# Mutating an antibody Fv against sporulation protein YqfC

The target is sporulation protein YqfC from Blautia: MEKRLNWKDNLVKAAGIPEDLAYGQPVVTVTGHRRAVIQNYRGILLYTSEKLVLRTSHGIVTVCGKDLQILSYCGDEMEITGWIGDIHLG

The starting Fv, with heavy (HC) and light (LC) chains each numbered sequentially: VH: QVQLVQSGAEVKKPGSSVKVSCKASGYTFTDYMIHWVRQAPGQGLEWMGWIIPVIDKAQYNEKFKGRVTITADKSTSTAYMELSSLRSEDTAVYYCARVYRGTAYWGQGTTVTVSS VL: DIQMTQSPSSLSASVGDRVTITCKASQNISNYLAWYQQKPGKAPKSLISSASTLASGVPSRFSGSGSGTDFTLTISSLQPEDFATYFCQQYYRKPYTFGQGTKVEIK

Modelled complex:
């Protein structure tokens, strides 16, 4: 069913969401050093308190820091907390 | 639509173990965390831990570390919580919940009674 | 651990009354607060997430407010089906602790 794709298009138009988010590119949104939201990843390759490594369709996203925790996730979107030192887009 | 169905009530003796199951349906099991929460009779709610089924990684409330094990079976979309070295104060209703951004879908609960 | 303290522990009110329940966190939890409703013998039900976001299917008479350490659940016009115990929960940092609950009784 194509409902998910149509729903994303409607959300982009109604909410003003950036087009690259809606159409599959990975997006990392960081709030200071304490929080990040990562969208459109494909898989979790590594998760420790110091490092989170995610596979995406456009390369590897690596988050390094201290006390990193996945607070919640749903499909291809997650929220992480802790102290974020580095984000590498490979 | 989203449904979490838990195993039936159990009566246990102190020092034994209990393993509660939580069968999920109506969604993609590996897309969400599963949390475990308990409630002693007449008491509030107490968070026990969670599991990320896709990578089989669990974290626990330190209060229960060493006694609680949370696992998942992706092939059956079922989460499990095992509590060992049971004490009378472990008498409670045990809930599984699918939680995302503060919104939860709860199982019906499993009553575990620990008595001599 | 972050302690969550609810007030009052119980209250009695009439149908149509405005009911206010407060929840205080022992440290700043931003807006990472949920409210649940629990009726006797039933699992809890989500009412509010992110301090103020109403869960799907929850009547608009329920609202939440606050950030940081002080939070409020309000029922603008109490209905007979609102007889229940209400819990807050922080999900800012493990362990995700709950308030002790507020029992709402209909006169």
């Amino acid at each position: 069913m194509e409902k998910r794709l149509n729903w994303k298009d409607n959300l982009v138009k109604a909410a003003g969401i950036p087009e690259d988010l809606a159409y599959g590119q990975p997006v990392v949104t960081v709030t200071g050093h304490r929080r990040a939201v990562i969208q459109n990843y494909r898989g979790i390759l590594l998760y420790t308190s110091e490092k989170l490594v995610l596979r995406t369709s456009h390369g590897i996203v690596t988050v390094c820091g201290k006390d990193l925790q996945i607070l919640s996730y749903c499909g291809d979107e997650m929220e992480i907390t802790g102290w974020i030192g580095d984000i590498h887009l490979g | 639509q989203v449904q979490l169905v838990q195993s039936g009530a159990e009566v246990k003796k102190p020092g034994s173990s209990v393993k509660v199951s939580c069968k999920a349906s109506g969604y993609t099991f590996t897309d969400y965390m599963i949390h475990w929460v308990r409630q002693a009779p007449g008491q509030g709610l107490e968070w026990m831990g969670w599991i990320i089924p896709v990578i089989d990684k669990a974290q626990y409330n330190e209060k229960f570390k060493g006694r609680v094990t949370i696992t998942a079976d992706k092939s059956t979309s079922t989460a499990y919580m095992e509590l060992s070295s049971l004490r009378s104060e472990d008498t409670a209703v045990y809930y599984c919940a699918r939680v995302y951004r503060g919104t939860a879908y709860w199982g019906q609960g499993t009553t575990v009674t620990v008595s001599s | 651990d972050i302690q969550m303290t609810q007030s009052p522990s119980s209250l009695s009110a009439s149908v149509g009354d405005r009911v206010t329940i407060t929840c205080k966190a022992s440290q700043n939890i931003s807006n990472y607060l949920a409210w649940y409703q629990q009726k006797p013998g039933k699992a809890p039900k989500s009412l509010i997430s992110s301090a103020s976001t109403l869960a799907s299917g929850v009547p608009s008479r329920f609202s939440g407010s606050g950030s940081g350490t002080d939070f409020t659940l309000t029922i603008s016009s109490l209905q007979p089906e609102d007889f229940a115990t209400y819990f807050c929960q922080q999900y800012y940092r493990k362990p995700y602790t709950f308030g002790q609950g507020t029992k709402v009784e209909i006169k």

All structures and binding effects described here come from computation, not from measurement.

## 1. LC Y91F

Q: Following LC Y91F, how does the binder compare with the starting design?

A: It is predicted to bind comparably. The CDR-L3 tyrosine only grazes target L71, and phenylalanine, which lacks the hydroxyl, settles more closely against it. The closer fit brings no clear benefit, so the starting design remains the running best.

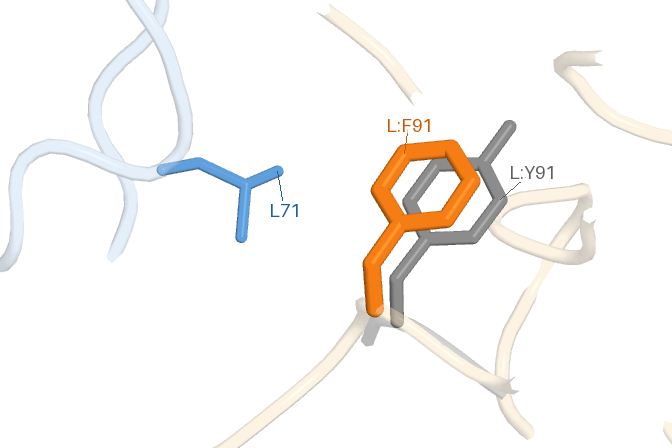
LC Y91F beside target L71, with the old side chain in gray, the new one in orange and the target in blue. The close-ups each come from a single predicted structure, whose polar contacts are dashed; the text goes by what most predictions agree on, which may be fewer bonds.

## 2. HC D31N

Q: Is HC D31N harmful or helpful?

A: Neither, according to the prediction. Both aspartate and asparagine at this CDR-H1 position lie against target G75 and form a backbone-to-backbone hydrogen bond with it. That bond needs no side-chain charge, which may explain the tolerance. D31 stays.

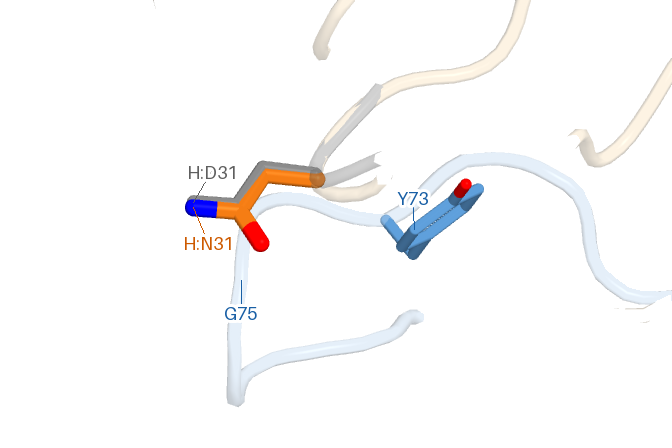
HC D31N with target Y73 and G75.

## 3. HC I52P/LC Y96S

Q: Does HC I52P/LC Y96S improve binding to the target?

A: No, it makes predicted binding far worse. HC I52 in CDR-H2 nestles among target Y47, I70 and Y73, while LC Y96 in CDR-L3 brushes target Q69 and L71. The mutant cannot be placed reliably on the target, so its contacts are unknown. Proline may distort the loop and serine may leave a cavity, but their effects cannot be separated. Neither is kept.

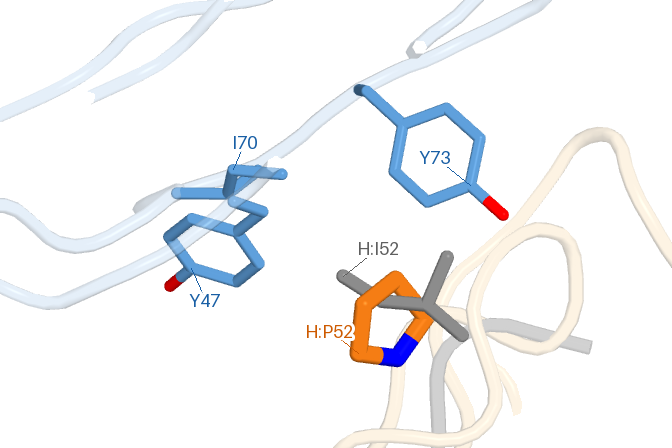
HC I52P with target Y47, I70 and Y73.

## 4. HC Y32R/P53I

Q: Is binding to the target worse or better with HC Y32R/P53I?

A: Worse, in the model. In CDR-H1, arginine preserves the tyrosine's contact with target C74 and its backbone hydrogen bond to target Y73. In CDR-H2, position 53 goes from skimming Y73 to bonding with it through the backbone, and HC V54 also meets that ring. However, the backbone bond between HC D31 and target G75 disappears. That loss may contribute, though neither mutation can be singled out, and both are dropped.

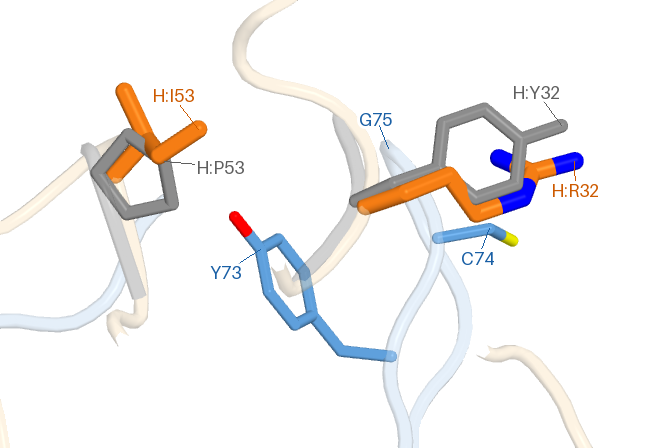
HC Y32R/P53I with target Y73, C74 and G75.

## 5. HC I52L

Q: How does the HC I52L mutant fare against the running best?

A: It is predicted to fare better. Isoleucine touches target Y47, I70 and Y73, whereas leucine rests on Y73 alone, and the backbones of HC T30 and Y32 lose their hydrogen bonds to Y73. These thinner contacts do not explain the gain, although leucine's different branching may fit the hydrophobic site with less strain. HC I52L joins the running best.

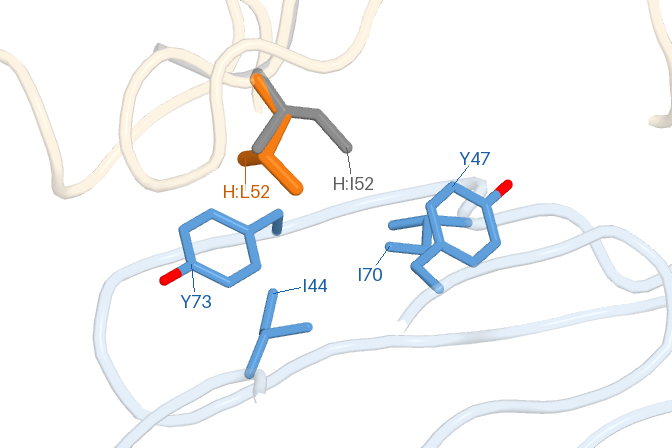
HC I52L with target I44, Y47, I70 and Y73.

## 6. LC Y92V

Q: Following LC Y92V, how does binding compare with that of the running best?

A: Computed binding is comparable. In the running best, this CDR-L3 tyrosine leans on target R35 and hydrogen-bonds to it through its own backbone. Valine makes only glancing contact with target L71 and T81. The tyrosine's interactions therefore seem dispensable, but nothing is gained and Y92 stays.

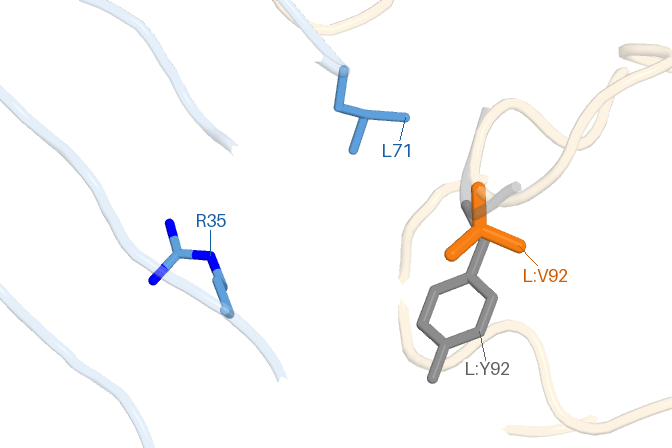
LC Y92V with target R35 and L71.

## 7. LC Y32V

Q: Is LC Y32V harmful or helpful?

A: Harmful, the prediction suggests. The CDR-L1 tyrosine lies against target R35, L71 and E79 and hydrogen-bonds to E79. Valine hardly reaches R35 and L71, and LC Y92 also loses its packing against R35. A short side chain with no hydroxyl probably cannot serve this mixed hydrophobic and charged patch. The tyrosine is retained.

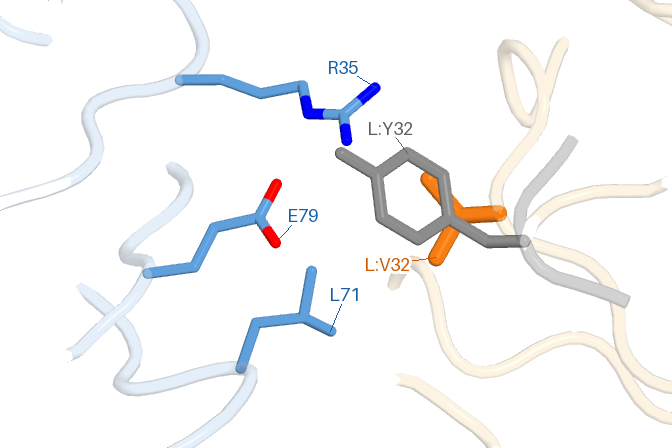
LC Y32V with target R35, L71 and E79.

## 8. HC K57A/LC K94Y

Q: Does HC K57A/LC K94Y improve binding to the target?

A: Yes, predicted binding improves. In CDR-H2, alanine keeps the lysine's contact with target Y47. In CDR-L3, where lysine meets only target Q69, tyrosine stretches along Q69, I70 and L71 and hydrogen-bonds to the backbone of I70 and L71. LC Y96 gains a bond to the L71 backbone too, while HC M33 parts from target S72.

Tyrosine suits an exposed strand because it can both cover side chains and satisfy backbone polar groups. Still, this mutant does not isolate either mutation, and both are carried forward.

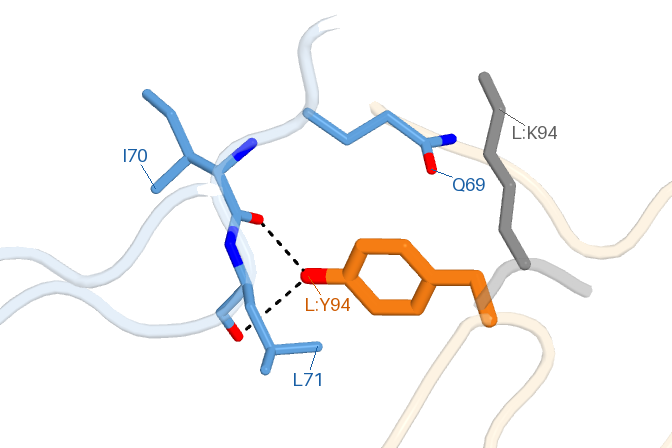
LC K94Y with target Q69, I70 and L71.

## 9. LC Y96W

Q: Is binding worse or better with LC Y96W?

A: Better, as computed. Tryptophan at this CDR-L3 position stays against target L71 but gives up the tyrosine's hydrogen bond to its backbone. Elsewhere, HC M33 regains target S72, HC W50 meets target I70, and HC R101 forms a salt bridge with target E77. The larger ring may help seat both chains against the strand. LC Y96W enters the running best.

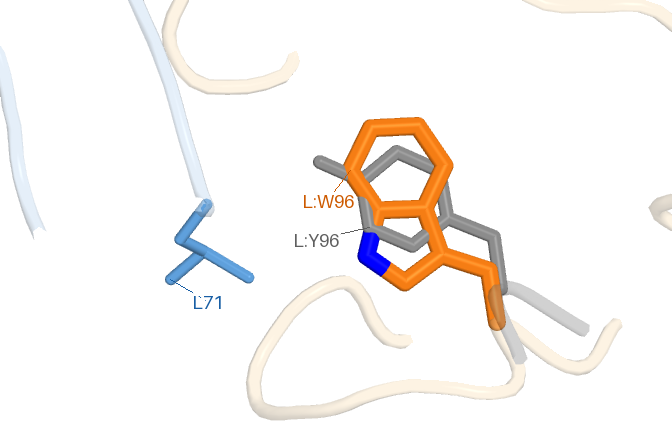
LC Y96W with target L71.

## 10. HC Y100W

Q: Briefly, how does the HC Y100W mutant fare compared with the running best?

A: It is expected to fare about equally. Either ring at this CDR-H3 position covers target S72, Y73 and C74. Tyrosine hydrogen-bonds to target E77, while tryptophan simply rests against it. The shared aromatic coverage may matter more than that bond. Y100 remains.

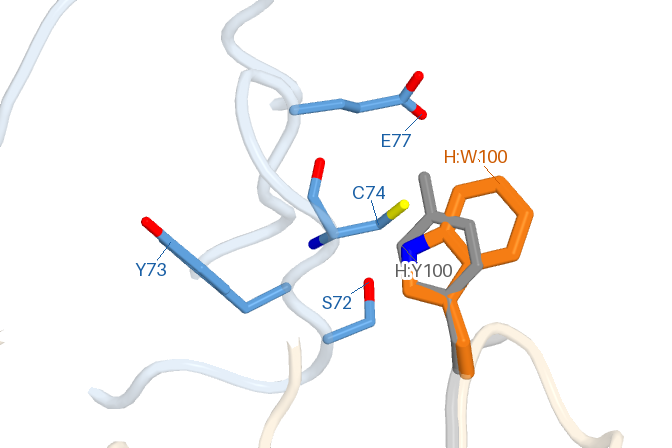
HC Y100W with target S72, Y73, C74 and E77.

## 11. HC T30V

Q: After HC T30V, how does the binder compare with the running best?

A: It binds comparably in the model. Threonine and the similarly shaped valine both just skim target Y73 from CDR-H1. With so little contact, exchanging a hydroxyl for a methyl probably changes little for the target. The mutation is not adopted.

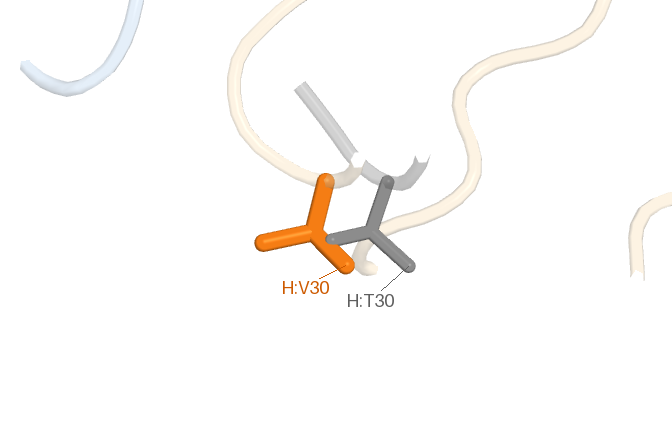
HC T30V, with no target residue near enough to be drawn.

## 12. HC A57V

Q: Is HC A57V harmful or helpful?

A: Apparently neither, going by the prediction. Alanine and valine both touch target Y47 from CDR-H2, and valine's extra methyl groups find no new partner. A small side chain seems sufficient here, and A57 stays.

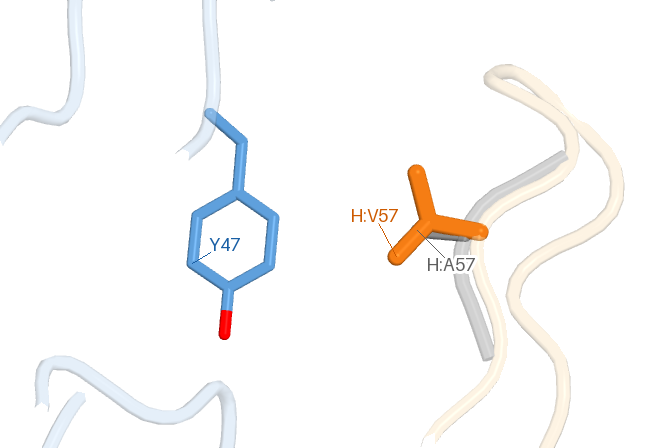
HC A57V with target Y47.

## 13. HC L52K

Q: Does HC L52K improve binding to the target?

A: No, modelled binding becomes far worse. Leucine rests on target Y73, while lysine touches I70 and Y73 and hydrogen-bonds to Y47 and the I70 backbone. HC T30 and Y32 recover their backbone bonds to Y73, and HC Y100 presses against target E77. Meanwhile, HC M33 and W50 lose target I70, and HC A57 loses target Y47.

The likely problem is a charge buried in a hydrophobic patch: the new hydrogen bonds may not repay the cost of stripping water from lysine and disturbing its neighbors. Leucine is kept.

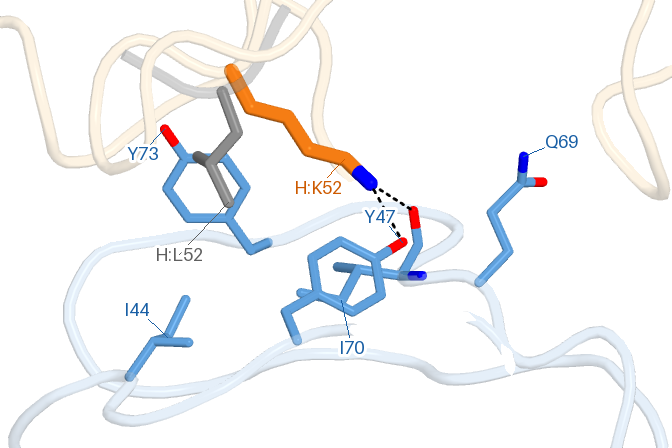
HC L52K with target I44, Y47, Q69, I70 and Y73.

## 14. HC D31S/LC Y32D

Q: Is binding worse or better with HC D31S/LC Y32D?

A: Worse, by prediction. HC S31 keeps the backbone bond with target G75 but no longer fits closely against it. LC D32 trades the tyrosine's contacts with target L71 and E79 for a salt bridge to target R35. LC W96 also loses L71, and LC R93 comes near the similarly charged target R34. Losing the ring is a plausible cause, given LC Y32V, but the serine may contribute. Both mutations are discarded.

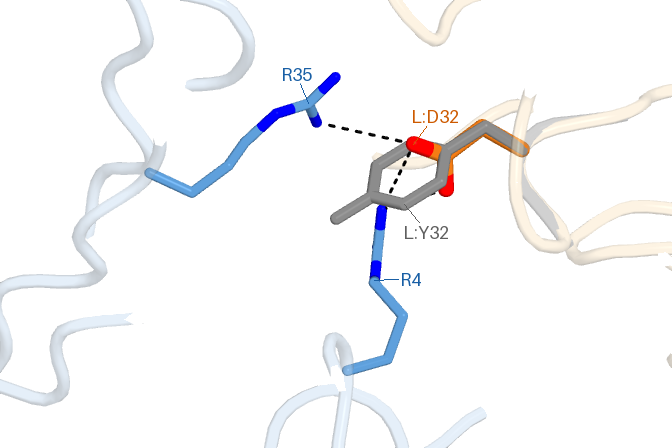
LC Y32D with target R4 and R35, the old binder superimposed on the new pose.

## 15. HC T30S/LC Y32L

Q: In short, how does the HC T30S/LC Y32L mutant fare against the running best?

A: It is predicted to fare far worse. HC S30, like threonine, only grazes target Y73. LC L32 just brushes target R35, giving up the tyrosine's contacts with L71 and E79, including the hydrogen bond, and LC W96 slips off L71. This points toward LC position 32, where hydrophobicity alone seems insufficient, although the mutations are not tested separately. The running best is unchanged.

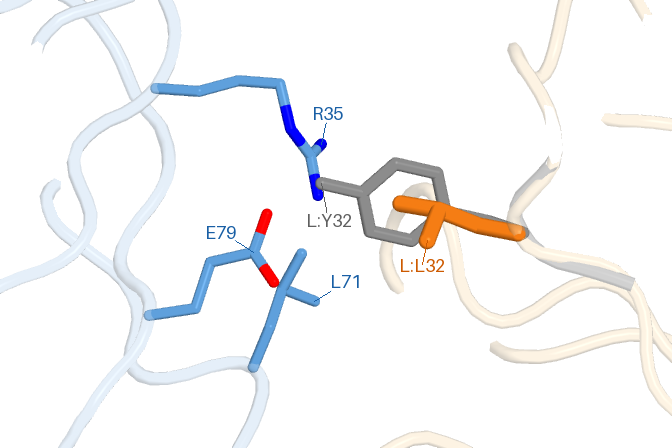
LC Y32L with target R35, L71 and E79.

## 16. LC Y91F

Q: With LC Y91F now made in the running best, how does binding compare?

A: It is predicted to be comparable. In this setting, both rings make only faint contact with target L71. The salt bridge from HC R101 to target E77 and the contact of LC W96 with L71 vanish without a clear penalty, which cautions against explaining other outcomes by either alone. Y91 stays.

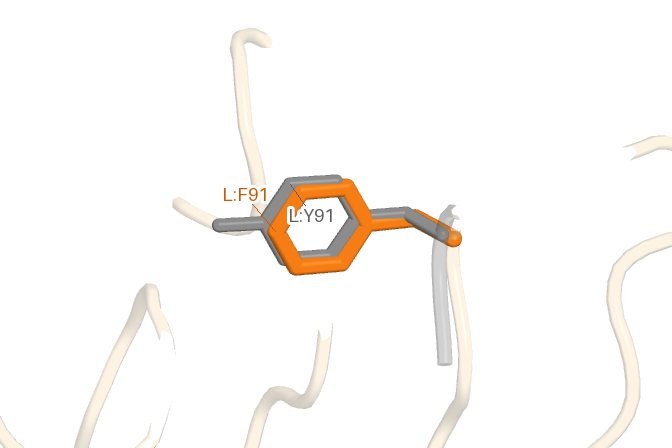
LC Y91F, with no target residue close enough to show.

## 17. HC Y32F

Q: Is HC Y32F harmful or helpful?

A: Neither, as modelled. Phenylalanine sits against target C74 just as the CDR-H1 tyrosine does, suggesting that the hydroxyl adds little here. The mutation is not carried forward.

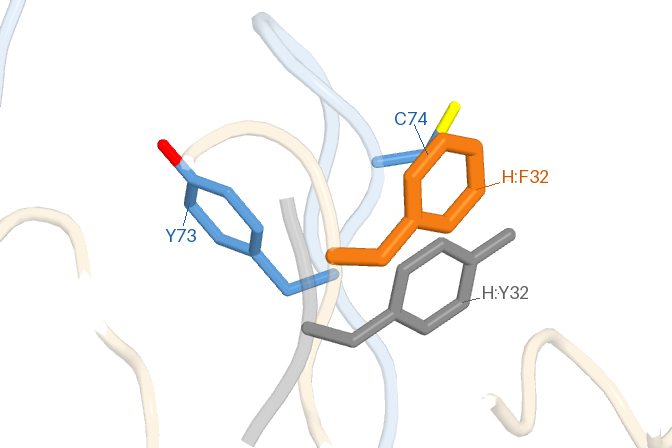
HC Y32F with target Y73 and C74.

## 18. LC Y94M

Q: Does LC Y94M improve binding to the target?

A: No, it weakens predicted binding. The tyrosine's fit along target Q69, I70 and L71 and its bonds to that strand give way to a hydrogen bond from methionine's own backbone to Q69. HC W50 also loses target I70. A flexible side chain with neither ring nor hydroxyl seems a poor substitute, which supports a role for LC Y94 in the gain of mutant 8. Tyrosine stays.

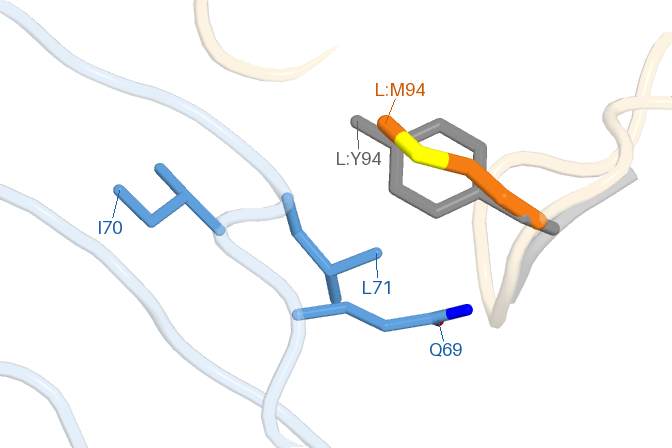
LC Y94M with target Q69, I70 and L71.

## The final design and what the target wants

The overall best is mutant 9, which carries HC I52L/K57A and LC K94Y/Y96W: VH: QVQLVQSGAEVKKPGSSVKVSCKASGYTFTDYMIHWVRQAPGQGLEWMGWILPVIDAAQYNEKFKGRVTITADKSTSTAYMELSSLRSEDTAVYYCARVYRGTAYWGQGTTVTVSS VL: DIQMTQSPSSLSASVGDRVTITCKASQNISNYLAWYQQKPGKAPKSLISSASTLASGVPSRFSGSGSGTDFTLTISSLQPEDFATYFCQQYYRYPWTFGQGTKVEIK

It is predicted to bind far better than the starting design, and its interface is modelled with confidence.

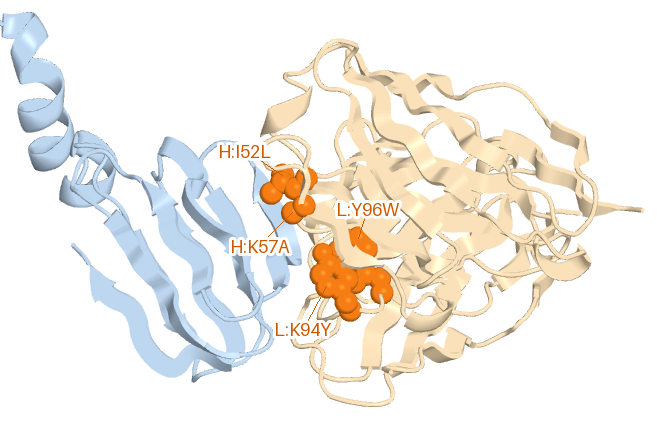
The whole final complex, with the target in pale blue, the binder in pale orange and side chains that differ from the start as orange spheres.

The predictions favor aromatic and hydrophobic coverage of the target strand from Q69 to C74. On the LC, that means tyrosine at 94 to cover the strand and bond to its backbone, tryptophan at 96 beside target L71, and tyrosine at 32 to span target L71 and E79.

On the HC, they favor leucine at 52 against target Y73, with M33, W50, V54 and I55 covering the surrounding hydrophobic surface. Either tyrosine or tryptophan serves at 100, a small side chain suffices at 57, and aspartate or asparagine at 31 preserves the contact with target G75. HC 30, LC 91 and LC 92 tolerate the single mutations tried, and HC 32 accepts phenylalanine.

The predictions argue against lysine at HC 52, against replacing the tyrosines at LC 32 and 94 with nonaromatic residues, and against the pairs HC I52P/LC Y96S and HC Y32R/P53I. On this surface, they favor keeping rings and hydrophobic side chains well seated over adding hydrogen bonds or salt bridges at their expense.